Scientist: The target is a DUF2188 domain-containing protein from Actinomycetes: MADNAWYWTFEDASGTPVEVSADFAGSTFVDQAEAEAWVGEVFADLAAEGVDSVTLFEGDRKVYGPMSLHA

The starting nanobody, numbered sequentially along its chain, is: EVQLVESGGGLVQPGGSLTLSCAASGSISRIYAMAWYRQAPGKKRELVAGISDRGRKNYADSVKGRFTISRDNAKNSVYLQMNSLRAEDTAVYYCAVLAWSPIWEMHWGQGTLVTVSS

In silico complex, binder last:
């Protein structure tokens, strides 16, 4: 009955996890569209904190990524 | 394909102002956010300012109070008003767009040079 949460992981240029601010850490979403809209809202904040790429998950399933914010 | 065209760069004296413009065109389903980055010689490209499709703005600390980002959704355009320019603002400024076209990714312009020097 419970749906899997959608969420992002954040990586540096080496693919190593980046510790982001508490404002962004642990955020989950009900669907893919909400997750994508959220990254559009905060991508500049994430990039400023050293995030090079983002990867989208639904529960244990990798949906896509890494997608670069710095190209 | 998404194409970004920057304009407005040039030579300006310290304390001066410039407005950068960028228009996005091509096969674009949705723009999620637009931004300006810059890269000074010998440095990594850094975010200067970003604006979401709902109008949320973010600025690098080094430019807060001096730079203003805005967008015109009807023209798919983003602008950077740069005031009180300093020598350390000298860089190539790049327009960037987070968009769905045909995949969700960042798109980049070719850059426009801003030189702040007496």
């Amino acid at each position: 009955m419970a749906d899997n949460a959608w969420y992002w992981t954040f990586e540096d240029a080496s693919g190593t996890p980046v510790e982001v601010s508490a404002d962004f850490a642990g955020s989950t979403f009900v669907d893919q569209a909400e997750a994508e809209a959220w990254v559009g809202e905060v991508f500049a904040d994430l990039a400023a904190e050293g995030v090079d790429s983002v990867t989208l998950f639904e529960g244990d399933r990798k949906v896509y990524g890494p997608m670069s914010l710095h190209a | 394909e998404v194409q970004l065209v920057e304009s407005g760069g040039g030579l300006v004296q310290p304390g001066g102002s410039l407005t950068l413009s960028c228009a996005a065109s091509g096969s674009i389903s949705r723009i999620y956010a637009m931004a300006w980055y810059r890269q000074a010689p010998g440095k990594k490209r850094e975010l200067v300012a970003g604006i979401s499709d709902r109008g949320r703005k973010n600025y690098a600390d080094s430019v807060k109070g001096r730079f203003t980002i805005s967008r015109d959704n009807a023209k798919n355009s983003v602008y950077l008003q740069m005031n009180s320019l300093r020598a350390e603002d000298t860089a190539v400024y790049y327009c960037a767009v987070l968009a769905w076209s045909p995949i969700w990714e960042m798109h980049w312009g070719q850059g426009t040079l801003v030189t702040v020097s007496s």

Colleague: Every structure and outcome here is a computed prediction rather than a measurement.

Scientist: Does changing the binder's serine 52 to threonine and arginine 54 to glycine damage binding?

Colleague: It doesn't; predicted binding is stable. Both sit in the CDR2 loop, against target Glu41. Threonine keeps that contact without serine's hydrogen bond, while glycine hardly reaches it. A new contact between binder Trp100 and target Glu36 may compensate. The start remains the working design.

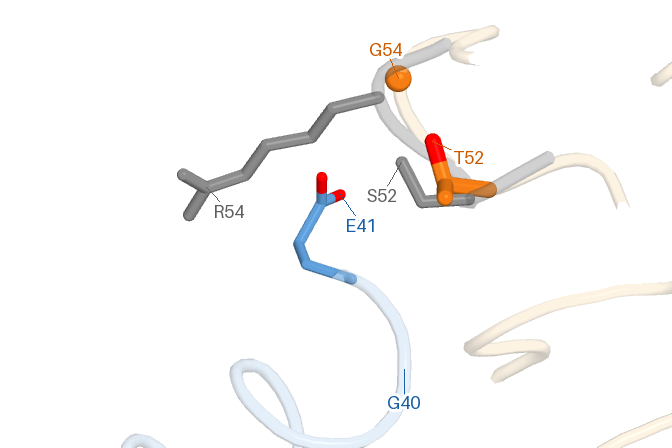
Serine 52 to threonine and arginine 54 to glycine near target Gly40 and Glu41, with old side chains gray, new ones orange and target residues blue. Here and below, any dashes link polar atoms that lie close in one sampled model; some don't hold up in repeat predictions, and the text doesn't count them.

Scientist: Say whether alanine 33 to tyrosine with serine 52 to leucine raises binding.

Colleague: It doesn't; it lowers predicted binding sharply. Ala33 in CDR1 lay against target Gly40 and Phe43, and Ser52 bonded to target Glu41. The mutant cannot be placed reliably, perhaps because larger side chains don't fit so close to this helix.

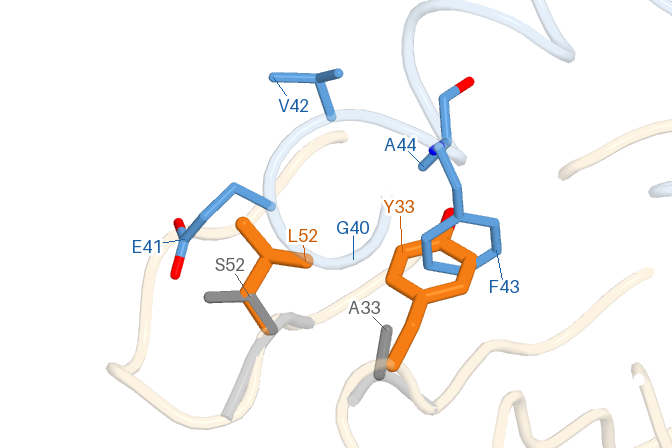
Alanine 33 to tyrosine and serine 52 to leucine, overlaid on the earlier pose near target Gly40, Glu41 and Phe43.

Scientist: Is binding worse or better with asparagine 58 to tyrosine and glutamate 105 to lysine?

Colleague: Better, by prediction. Tyr58 in CDR2 keeps contact with target Ala44 but gives up a hydrogen bond to Asp45. Lys105 in CDR3 rests against target Met67, which glutamate only grazed. Removing a negative charge may suit this acidic target, though neither mutation is isolated. This becomes the working design.

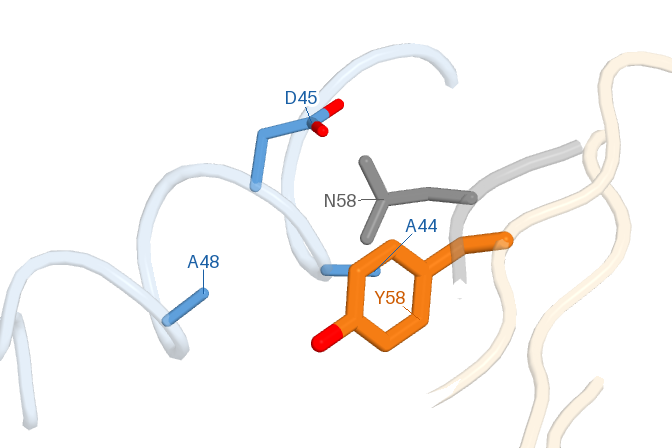
Asparagine 58 to tyrosine near target Ala44, Asp45 and Ala48.

Scientist: Tell me plainly whether tyrosine 32 to lysine with glycine 50 to glutamate helps or harms.

Colleague: It harms predicted binding severely, leaving no dependable placement. Tyr32 in CDR1 covered target Glu36 and Ala37, hydrogen-bonding to the former. Gly50 in CDR2 skimmed target Phe43, so glutamate might force bulk and charge against that nonpolar ring.

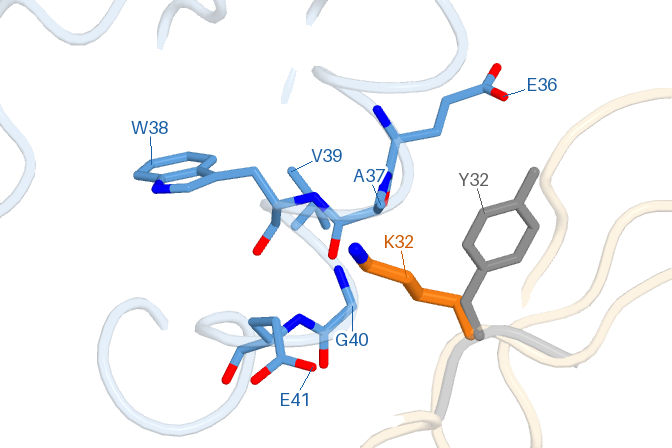
Tyrosine 32 to lysine, overlaid on the earlier pose near target Glu36 and Ala37.

Scientist: Assess whether alanine 33 to histidine with leucine 98 to methionine damages binding.

Colleague: It does; predicted binding suffers greatly, and the new contacts are uncertain. Leu98 in CDR3 met target Val39 and Met67. Methionine is similarly hydrophobic, so I suspect histidine crowds target Gly40 and Phe43, where alanine fitted.

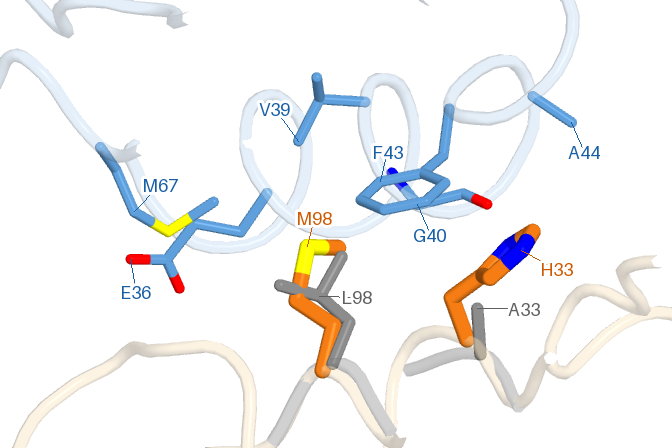
Alanine 33 to histidine and leucine 98 to methionine near target Val39, Gly40, Phe43 and Met67.

Scientist: Does tryptophan 100 to histidine with methionine 106 to asparagine raise binding?

Colleague: It doesn't; it lowers predicted binding. In CDR3, His100 preserves the hydrogen bond to target Glu36 but not tryptophan's packing. Asn106 trades nonpolar contact with target Leu69 for a hydrogen bond to its backbone. Binder Leu98 and Lys105 also lose target Met67, suggesting that polar bonds don't repay the lost packing.

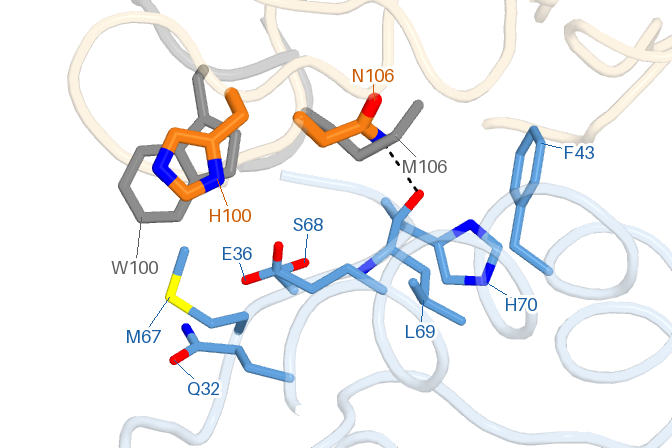
Tryptophan 100 to histidine and methionine 106 to asparagine near target Glu36, Met67 and Leu69.

Scientist: Is binding worse or better with arginine 56 to serine and methionine 106 to lysine?

Colleague: Far worse, by prediction, with no trustworthy arrangement. Arg56 in CDR2 formed a salt bridge with target Asp45 and bonded to Glu41's backbone. Serine is short and uncharged, while lysine would bring charge beside the target's hydrophobic Leu69. Either could be costly.

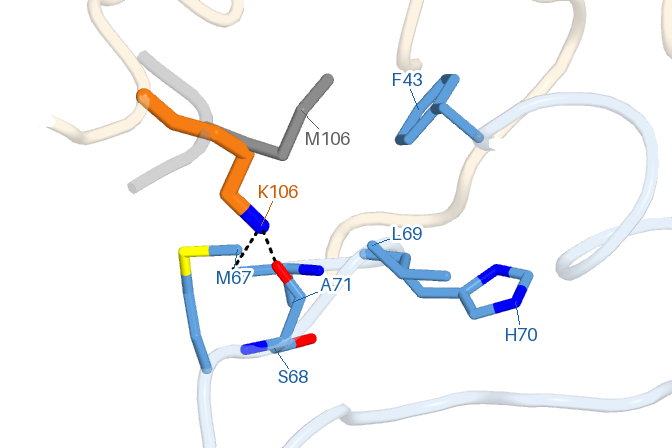
Methionine 106 to lysine near target Phe43, Met67 and Leu69.

Scientist: Does tyrosine 58 to asparagine with leucine 98 to isoleucine help or harm?

Colleague: Neither, really, in the prediction. Asn58 recovers its hydrogen bond to target Asp45, and Ile98 meets target Phe43 instead of Val39 and Met67. This hints that tyrosine wasn't essential to the earlier gain. The working design stays.

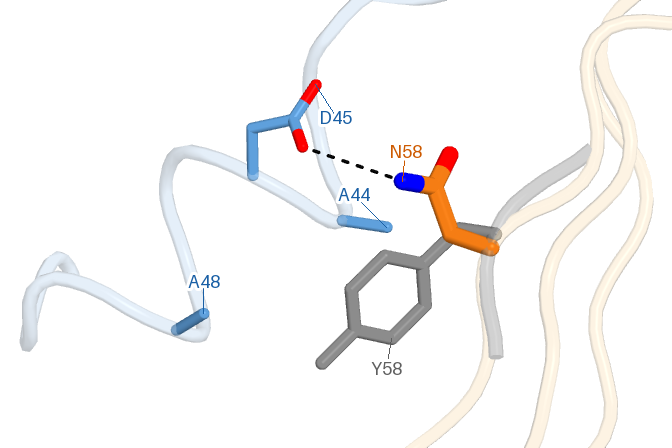
Tyrosine 58 to asparagine near target Ala44, Asp45 and Ala48.

Scientist: Assess whether tyrosine 32 to asparagine with methionine 106 to glutamine damages binding.

Colleague: It does; predicted binding suffers badly, and the binder's position is unresolved. Polar amides replace the ring over target Glu36 and Ala37 and the greasy chain against target Leu69. Losing nonpolar surface is a plausible cause.

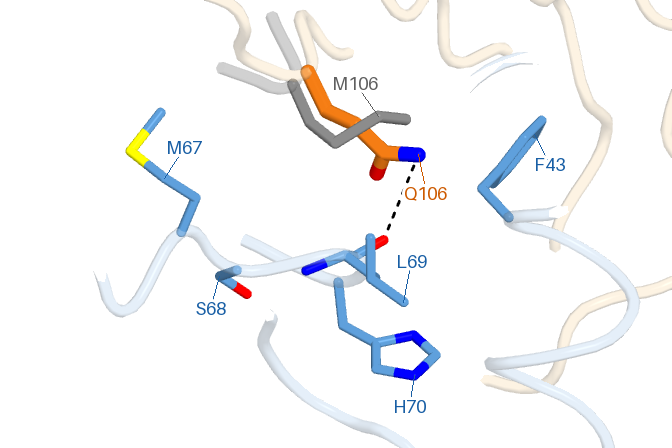
Methionine 106 to glutamine near target Phe43 and Leu69.

Scientist: Say whether tyrosine 58 to lysine with tryptophan 104 to leucine raises binding.

Colleague: It doesn't; predicted binding is flat. Lys58 adds a salt bridge to target Asp45. In CDR3, Leu104 retains tryptophan's contacts with target Trp8, Glu36, Tyr64 and Met67 but misses Val39. The effects may cancel or both be small, and neither mutation is kept.

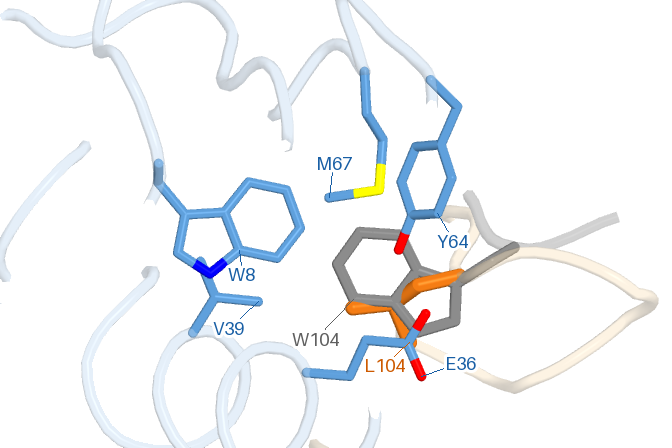
Tryptophan 104 to leucine near target Trp8, Val39, Tyr64 and Met67.

Scientist: Is binding worse or better with tryptophan 100 to tyrosine and lysine 105 to glycine?

Colleague: Neither; predicted binding is unchanged, and so is the working design. Tyr100 leans on target Glu36 without the hydrogen bond, and Gly105 nearly loses target Met67. Both interactions appear dispensable.

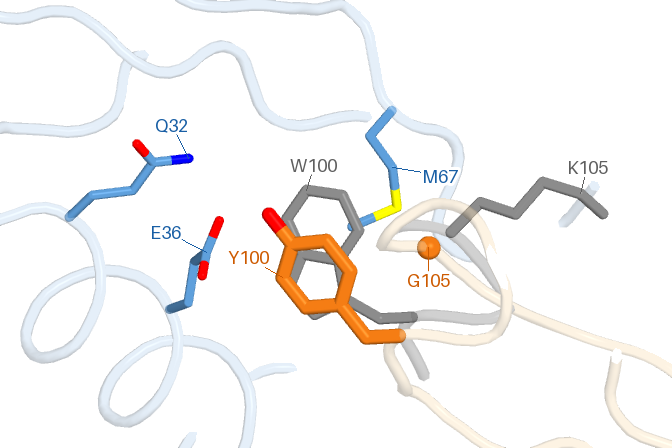
Tryptophan 100 to tyrosine and lysine 105 to glycine near target Gln32, Glu36 and Met67.

Scientist: Tell me plainly whether tryptophan 100 to asparagine with lysine 105 to histidine helps or harms.

Colleague: Neither, really, as modelled, so we keep neither. Asn100 scarcely reaches target Glu36, while His105 maintains contact with target Met67. Binder Trp104 and Met106 gain target Val54 and Phe43, respectively. Position 100 apparently needs no ring.

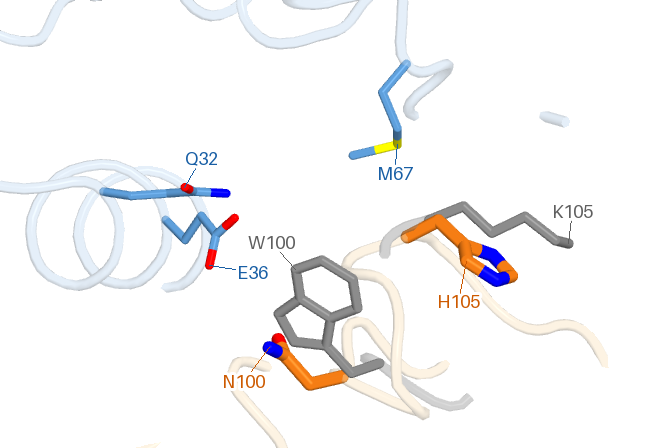
Tryptophan 100 to asparagine and lysine 105 to histidine near target Gln32, Glu36 and Met67.

Scientist: Does tryptophan 100 to threonine with tryptophan 104 to leucine damage binding?

Colleague: It doesn't; predicted binding improves. Thr100 largely leaves target Glu36 and Leu104 loses target Val39, so their own contacts don't explain it. Binder Leu98 and Met106 both gain target Phe43, perhaps because a slimmer CDR3 settles differently. This becomes the working design.

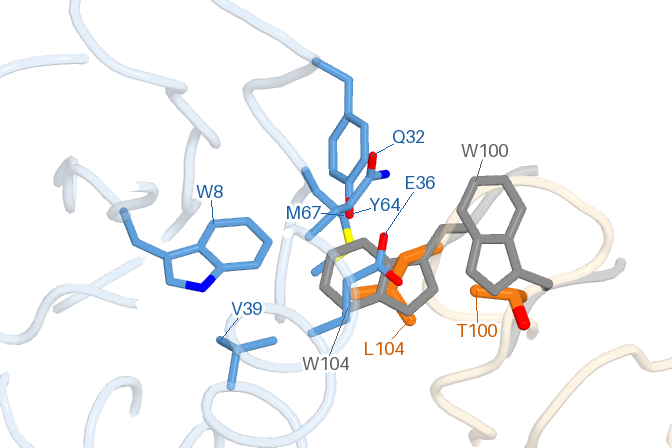
Tryptophan 100 to threonine and tryptophan 104 to leucine near target Trp8, Glu36, Val39 and Tyr64.

Scientist: Say whether arginine 54 to glutamine with leucine 104 to tryptophan raises binding.

Colleague: It does, by prediction. Gln54 stays against target Glu41 and adds a backbone hydrogen bond to it. Trp104 keeps leucine's partners and also reaches target Val39 and Val54, plausibly filling that hydrophobic patch more fully. Either could contribute, and both join the working design.

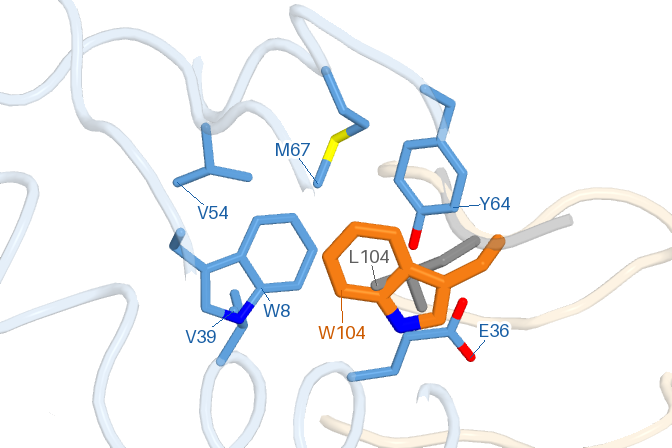
Leucine 104 to tryptophan near target Trp8, Val39, Val54, Tyr64 and Met67.

Scientist: Is binding worse or better with serine 52 to lysine and tyrosine 58 to serine?

Colleague: Far worse, as modelled. Lys52 touches target Glu41 without serine's hydrogen bond, and Ser58 hardly meets target Ala44. Binder Arg56 also loses its salt bridge to target Asp45. Despite its complementary charge, the long lysine may disturb the seating of CDR2.

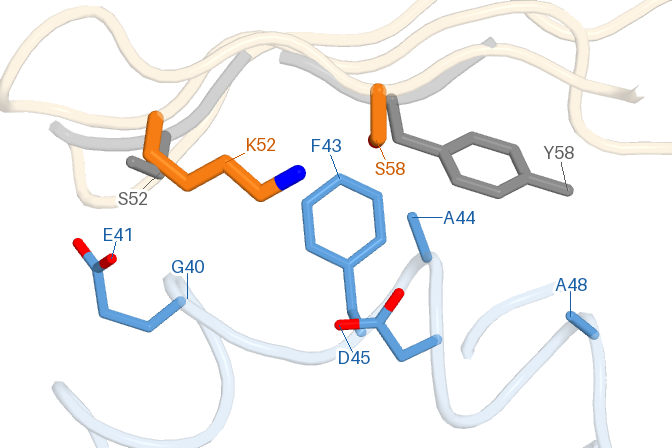
Serine 52 to lysine and tyrosine 58 to serine near target Glu41, Ala44 and Asp45.

Scientist: Does serine 52 to threonine with tryptophan 104 to leucine help or harm?

Colleague: It harms predicted binding. Thr52 keeps the hydrogen bond to target Glu41, but Leu104 loses target Val39, Val54 and Tyr64, and binder Ala33 leaves target Gly40. Each mutation was tolerated in other company, so the cost seems to depend on context.

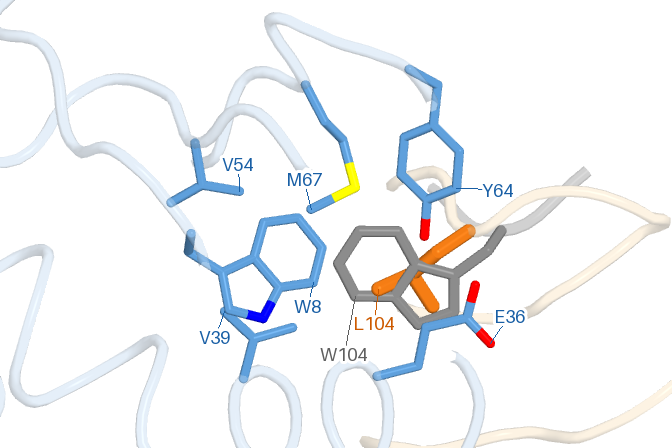
Tryptophan 104 to leucine near target Trp8, Val39, Val54 and Tyr64.

Scientist: Assess whether glutamine 54 to arginine with tyrosine 58 to lysine damages binding.

Colleague: It doesn't; predicted binding is stable. Arg54 drops the backbone hydrogen bond to target Glu41, while Lys58 gains a salt bridge to target Asp45, possibly an even trade. The working design stays.

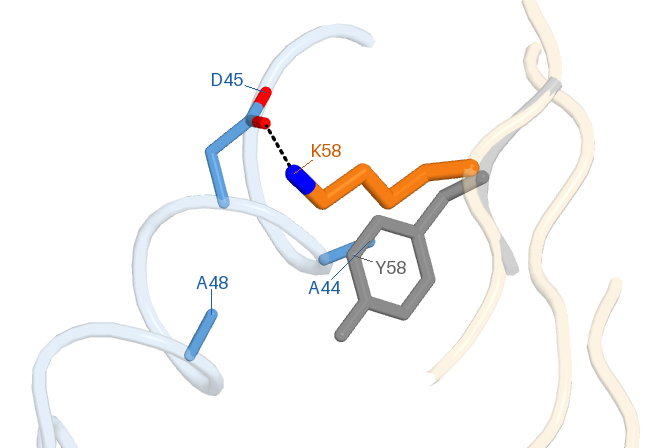
Tyrosine 58 to lysine near target Ala44, Asp45 and Ala48.

Scientist: Which design is best overall?

Colleague: The one carrying arginine 54 to glutamine, asparagine 58 to tyrosine, tryptophan 100 to threonine and glutamate 105 to lysine. It is predicted to bind far better than the start, with a confidently modelled interface: EVQLVESGGGLVQPGGSLTLSCAASGSISRIYAMAWYRQAPGKKRELVAGISDQGRKYYADSVKGRFTISRDNAKNSVYLQMNSLRAEDTAVYYCAVLATSPIWKMHWGQGTLVTVSS

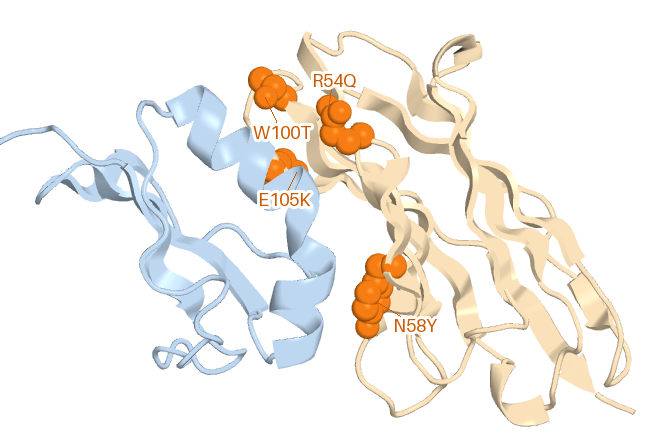
The final complex, with the target pale blue, the binder pale orange and side chains differing from the start as orange spheres.

Scientist: What does this target want from a binder?

Colleague: The predictions favor a close fit along the target helix from Glu36 to Asp45. There the binder offers an aromatic Tyr32, tiny Ala33 and Gly50, a small hydrogen-bonding Ser52, Gln54 beside target Glu41, and a positive Arg56 for target Asp45.

They also favor hydrophobic side chains in CDR3: leucine or isoleucine at 98, methionine at 106 against target Phe43 and Leu69, and tryptophan at 104 among target Trp8, Val39, Val54, Tyr64 and Met67, where leucine serves only in some combinations. The binder's framework Tyr37 and Trp108, never varied, hold the target's tail from Leu69 to Ala71.

Binder positions 58, 100 and 105 look more permissive: tyrosine, asparagine or lysine at 58, a small threonine at 100, and something neutral or positive at 105. Since the mutations came in pairs, individual preferences are inferences, but the predictions disfavor bulk at 33 or 52, glutamate at 50, losing Tyr32 or Arg56, and polar or charged side chains at 106.